# Fitting a nanobody to an acylphosphatase

Our target is an acylphosphatase from Hyphomicrobiales, a small enzyme that hydrolyses acyl phosphates. The site combines a helical face with neighbouring strands, offering hydrophobic, polar and charged side chains.

The target sequence: MSVDLFAFHVRITGKVQGVSYRAWTRDEAVQLGLTGWVRNEGDGSVSALIVGTSKSTSAMLERLWDGPSGSKVRAVDPQAIILDRALDGFVIADTV

The starting nanobody: EVQLVESGGGLVQAGGSLRLSCVASGIIIEDEFNAWYRQPPGNERDWVATISKRGIYYADSVKGRFTVSRDNAKNTLYLQMNSLEPEDTATYYCWDSEVKIWGQGTLVTVSS

Modelled complex:
């Protein structure tokens, strides 16, 4: 079976900043073998880019609802994107 | 054995509608994370829509035109496709995390 790769930009809203959500997200993504990044947004949300198989990206979308102790996720909003270059690892990125 | 079998594809004029079905066996799909993907001719497989207990999500290209739903009594996932465009031409696949290989899919051809 060929392995298709999918890329999603995900917006996460709720009590998700100042509660270690980004570090938790990176750790979960690494466990699932995803590449991409996670960052805080100026409006209080968290954004992530996740890249992987249908199985790993689907698992991550479910996990993003959970978050670490102290967080409270209100919404997880994915959008598929076209990725035109390879990504290395999964990193916490600067707020933009 | 877990199987998802797609059906309901066909040839349709632009602006038309089709309803795709995905019958599951070997698994109960209620409360599962289920998705529709599509592969346009000569292109990679793209995500279309997801239904889970947490939420329902759509790719921007199909929002407002496509609706995913489940009939738990029939263990069946549906994709209602309205206002079809030639760009929707693709083989459509349903998906669940317990499925290890892609099925045959169902071909949708939208003529201009």
């Amino acid at each position: 079976m060929s392995v298709d790769l999918f890329a999603f930009h995900v917006r996460i809203t709720g009590k998700v900043q100042g509660v270690s959500y980004r570090a938790w997200t990176r750790d979960e993504a690494v466990q699932l073998g995803l590449t991409g990044w996670v960052r805080n947004e100026g409006d209080g949300s968290v954004s992530a880019l996740i890249v992987g198989t249908s199985k790993s990206t689907s698992a991550m979308l479910e996990r993003l609802w959970d978050g670490p102790s102290g967080s409270k996720v209100r919404a997880v909003d994915p959008q598929a994107i076209i990725l035109d270059r390879a990504l290395d690892g999964f990193v916490i990125a600067d707020t933009v | 054995e877990v199987q998802l079998v797609e059906s309901g594809g066909g040839l349709v004029q632009a602006g038309g509608s089709l309803r795709l079905s995905c019958v599951a066996s070997g698994i109960i799909i209620e409360d599962e994370f289920n998705a529709w993907y599509r592969q346009p001719p000569g292109n990679e497989r793209d995500w279309v829509a997801t239904i889970s207990k947490r939420g329902i999500y759509y790719a921007d290209s199909v929002k407002g035109r496509f609706t995913v739903s489940r009939d738990n009594a029939k263990n069946t996932l549906y994709l209602q496709m309205n206002s079809l465009e030639p760009e929707d031409t693709a083989t459509y696949y349903c998906w669940d995390s317990e499925v290890k290989i892609w099925g045959q899919g169902t071909l949708v051809t939208v003529s201009s």

Numbering runs sequentially along each chain, without an antibody scheme. All the structures and binding effects here come from prediction, not from laboratory measurement. We compare each variant with the parent, the best design so far.

## 1. F33T, S52R and R54K

We begin with F33T in CDR1 and S52R and R54K in CDR2, and predicted affinity falls sharply. In the parent, F33 rests on target S58, L61 and E62, S52 grazes E62, and R54 lies against target W65 while forming a salt bridge with D66. The variant has no reliable placement, and we cannot single out one substitution.

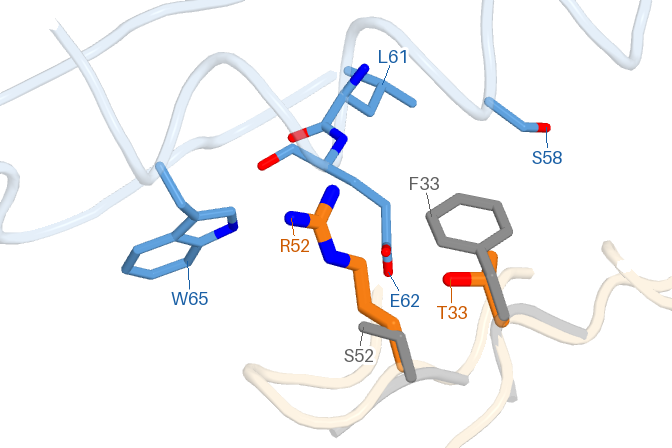
F33T and S52R overlaid on the parent's pose near target S58, L61, E62 and W65, with old side chains gray, new ones orange and target residues blue. These views use one predicted model apiece and draw its polar contacts as dashes; the text follows the consensus of the predictions, so the two can differ.

## 2. E30K, S97F and K100E

With E30K in CDR1 and S97F and K100E in CDR3, the predicted effect is positive. Where serine only brushed target K55, F97 packs against K55, S58 and A59 and makes a backbone hydrogen bond to K55. E100 forms a salt bridge with that lysine, while position 30 makes no lasting contact. Added burial and complementary charge are both plausible contributors, and all three substitutions carry forward.

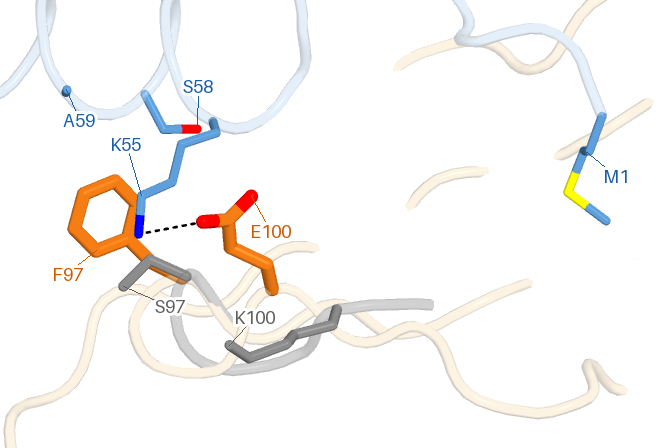
S97F and K100E with target M1, K55, S58 and A59.

## 3. Y57E

Y57E, in CDR2, is expected to hurt badly. The tyrosine hydrogen-bonds to target W65 and leans on P78; with glutamate, the binder finds no dependable pose. A charged side chain probably cannot replace a ring against proline.

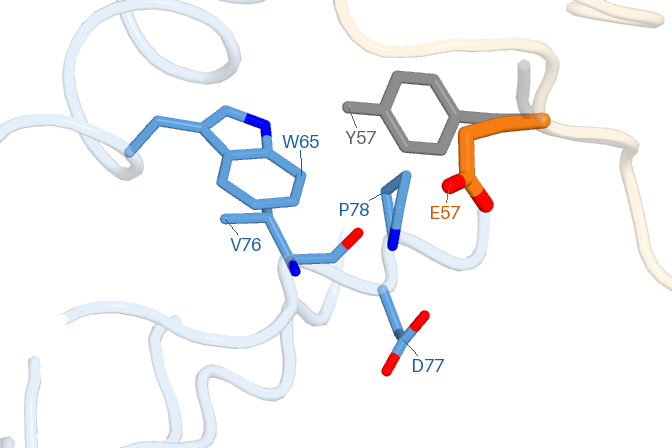
Y57E superimposed on the parent's pose beside target W65, V76, D77 and P78.

## 4. E98Y

Next comes E98Y in CDR3, which ranks lower. Both side chains merely skim target K55, so the contacts do not explain the drop.

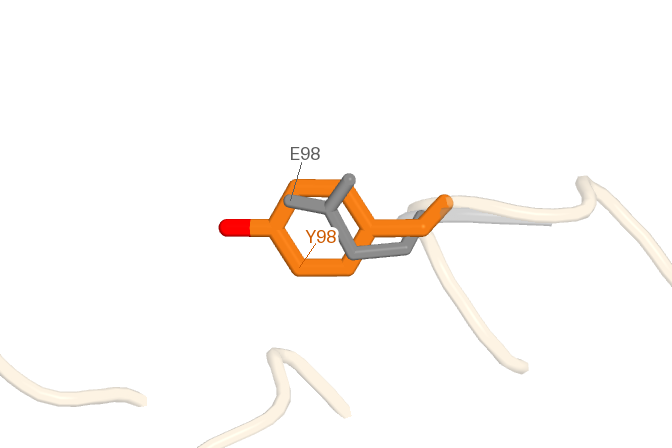
E98Y, with no target residue near enough to draw.

## 5. F33H, Y58L and F97W

Combine F33H, Y58L and F97W, and predicted affinity falls. H33 keeps the packing on target S58 and E62 and adds a hydrogen bond to E62. However, binder position 58, in CDR2, loses its backbone hydrogen bond to target Q79, W97 stops packing on K55, and binder R54 lets go of E62. These losses may outweigh the new bond.

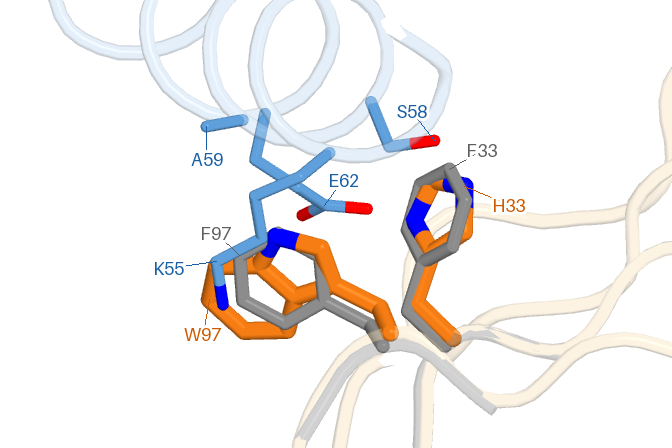
F97W and F33H with target K55, S58, A59 and E62.

## 6. R54G

For R54G, the predicted effect is strongly negative. The parent's arginine packs on target E62 and W65, hydrogen-bonds to the E62 backbone and pairs with D66. Glycine has no side chain for these jobs, which likely explains why no convincing complex emerges.

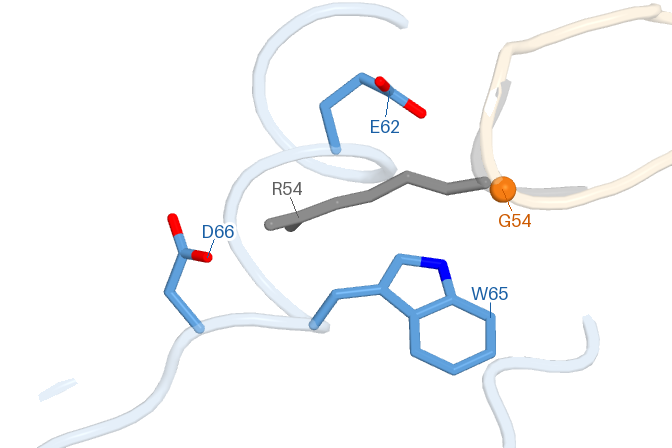
R54G laid onto the parent's pose near target E62, W65 and D66.

## 7. E32K

E32K, in CDR1, ranks higher and gives us a new parent. Neither residue holds a contact with the target, but the interface shifts. Binder F33, W47 and W95 gain packing on target L61, Q79 and F6, respectively. Meanwhile, binder Y37 leaves F6, W95 leaves K55, and R45 loses its salt bridge with target D4. The benefit seems indirect, perhaps through loop shape or overall charge.

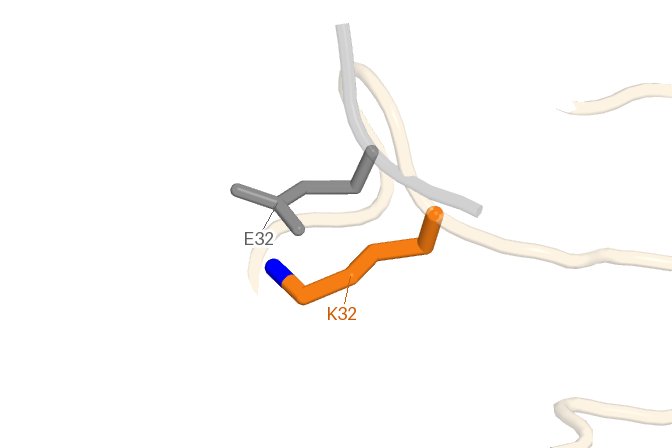
E32K, with no target residue within drawing range.

## 8. N34L

Predicted affinity rises with N34L, also in CDR1, so we keep it. Neither asparagine nor leucine steadily touches the target. Leucine might support the neighbouring F33, but the contacts offer no explanation.

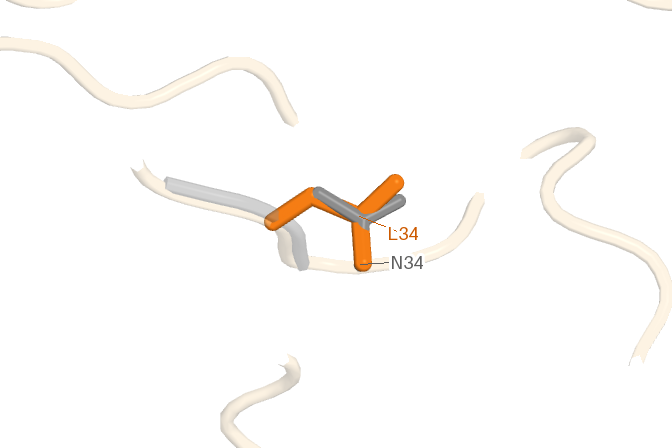
N34L, with no target residue close enough to show.

## 9. S52T, E98S and E100Y

Together, S52T, E98S and E100Y rank far lower. In this parent, S52 hydrogen-bonds to target E62, E98 grazes K55, and E100 packs on target S54 and hydrogen-bonds to the K55 backbone. The variant cannot be placed with confidence. Disturbing either bond could be responsible.

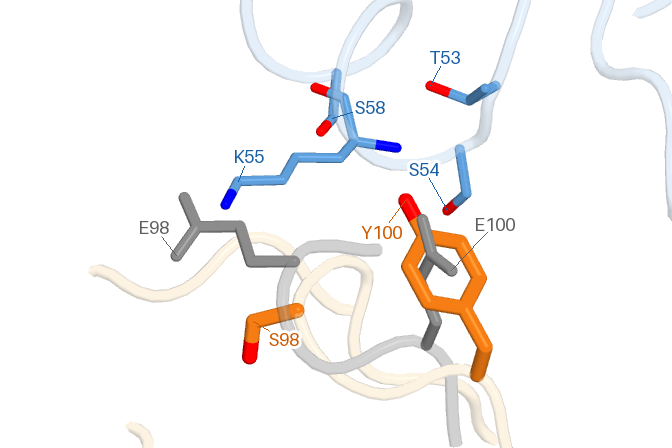
E100Y and E98S overlaid on the parent's pose near target T53, S54, K55 and S58.

## 10. F33T, Y58R and E100R

The combination F33T, Y58R and E100R is expected to hurt a great deal. It removes the ring resting on the target helix, changes the residue whose backbone bonds to target Q79, and puts positive charge near target K55. Any of these might account for the lack of a credible pose.

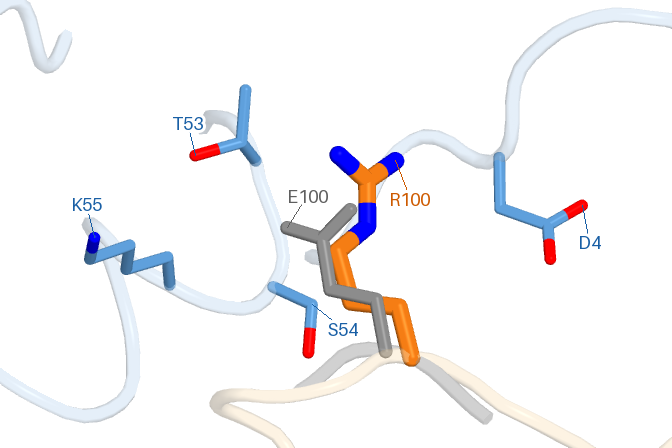
E100R superimposed on the parent's pose beside target D4, T53, S54 and K55.

## 11. F33K

With F33K alone, predicted affinity drops steeply, and the binder has no settled position. You might expect lysine to suit the nearby target E62. But phenylalanine covers S58, L61 and E62 together, suggesting that a broad, flat surface matters more here than opposite charge.

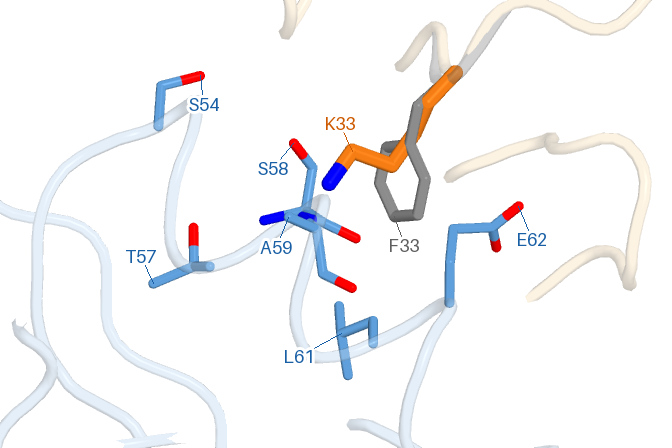
F33K laid onto the parent's pose near target S58, L61 and E62.

## 12. F97G

F97G has a large negative predicted effect. By now, F97 packs on target F6, F8, S54 and S58, with backbone hydrogen bonds to S54 and K55. Glycine only brushes the helix. Binder Y37 and W47 pick up F6 and F8, but apparently cannot make up for the missing ring.

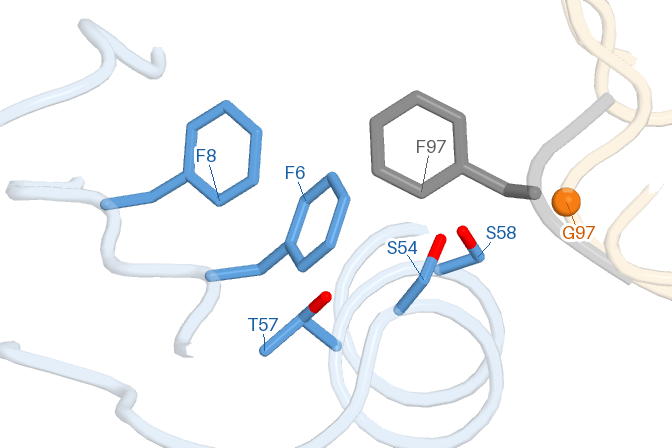
F97G with target F6, F8, S54, T57 and S58.

## 13. S52H

S52H ranks well below the parent. Serine's hydrogen bond to target E62 disappears, and histidine scarcely reaches W65. Binder F33 and R54 lose E62 too, so the larger side chain seems to unsettle its neighbours.

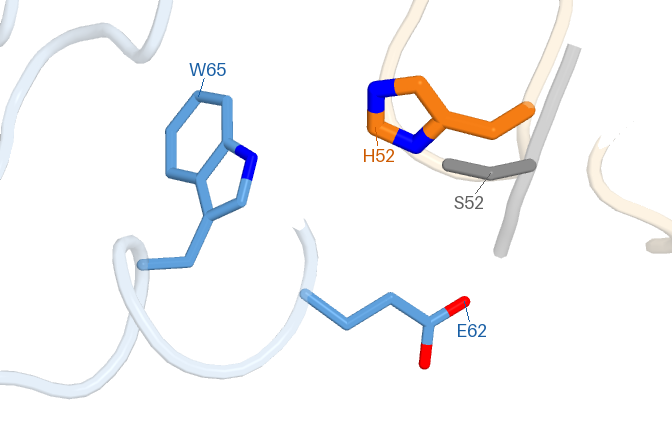
S52H with target E62 and W65.

## 14. S52Y

With S52Y, predicted affinity falls a long way. Tyrosine trades serine's hydrogen bond for packing on target E62 and a hydrogen bond to W65. Binder Y57 loses its own bond to W65 and engages target V76 and D77, while R54 releases E62. The new contacts appear to displace better ones.

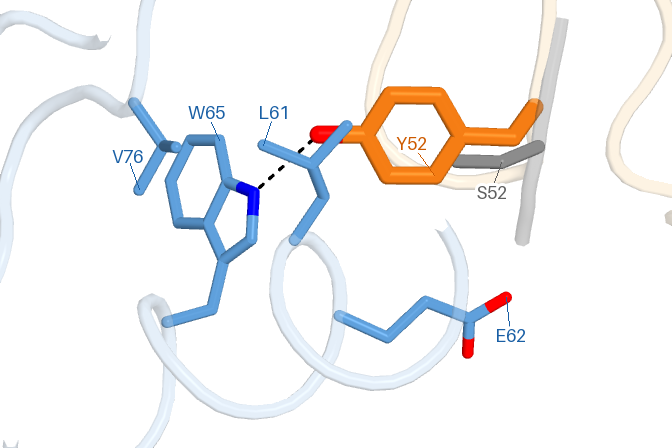
S52Y with target L61, E62, W65 and V76.

## 15. F97W

On its own, F97W is expected to hurt severely. Tryptophan keeps the packing on target S58 and the backbone bond to S54, but loses F6, F8, the packing on S54 and the bond to K55. Although binder W47 gains F8, the larger ring probably fits this space poorly.

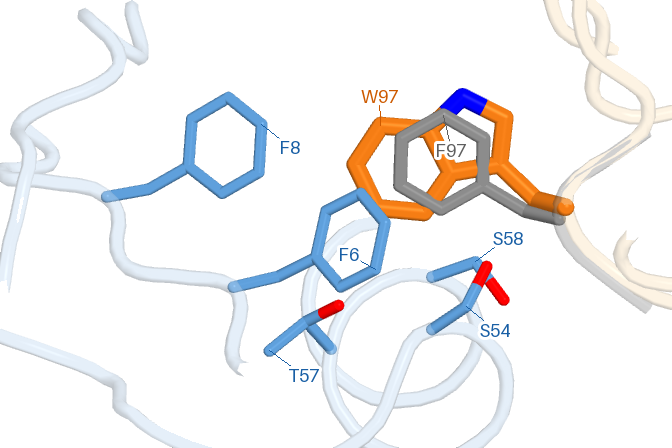
F97W with target F6, F8, S54, T57 and S58.

## 16. R54E

R54E ranks much lower. Arginine's contacts with target E62, W65 and D66 give way to no trustworthy pose. A negative charge between two acidic residues would likely be repelled.

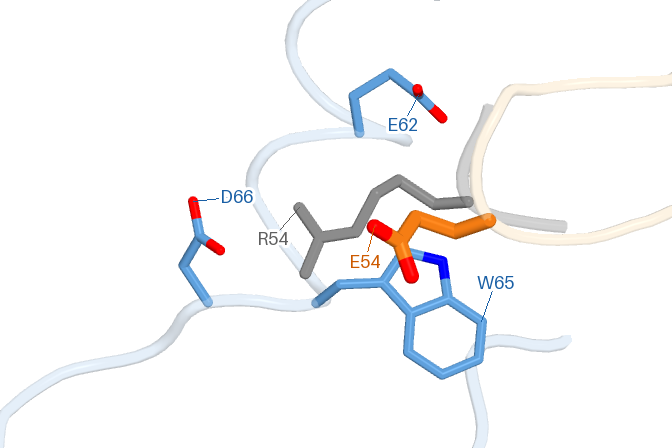
R54E overlaid on the parent's pose near target E62, W65 and D66.

## What this target wants

The best design is variant 8, carrying E30K, E32K, N34L, S97F and K100E. It ranks far above the start, with a confidently predicted interface.

Its sequence: EVQLVESGGGLVQAGGSLRLSCVASGIIIKDKFLAWYRQPPGNERDWVATISKRGIYYADSVKGRFTVSRDNAKNTLYLQMNSLEPEDTATYYCWDFEVEIWGQGTLVTVSS

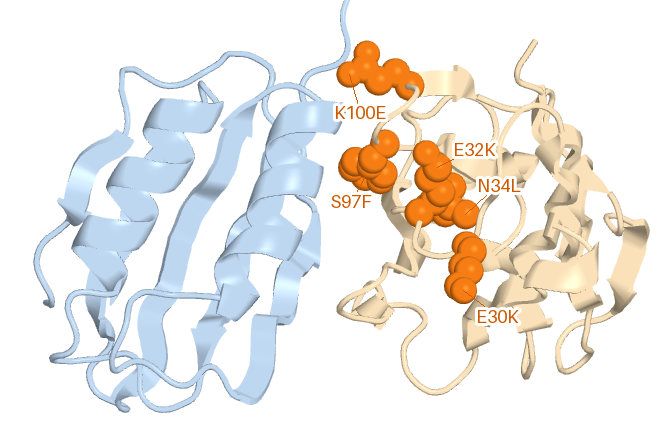
The final complex, with the target pale blue, the binder pale orange and side chains that differ from the start as orange spheres.

The predictions favor well-fitted aromatics on the binder: F33 over target S58, L61 and E62; Y57 against W65 and P78; and F97 between the helix and target F6 and F8. At the acidic patch, they favor arginine at binder position 54, reaching D66, and a small serine at 52, bonding to E62.

Around this core, binder W95 and E100 hold target S54, with W95 also on F6 and E100 on the K55 backbone. Binder W47, Y58 and D60 meet Q79. Away from direct contact, K32 and L34 are each expected to help.

The predictions argue against charge in place of the binder's rings at 33 and 57, bulk at 52, glycine or glutamate at 54, and either glycine or tryptophan at 97.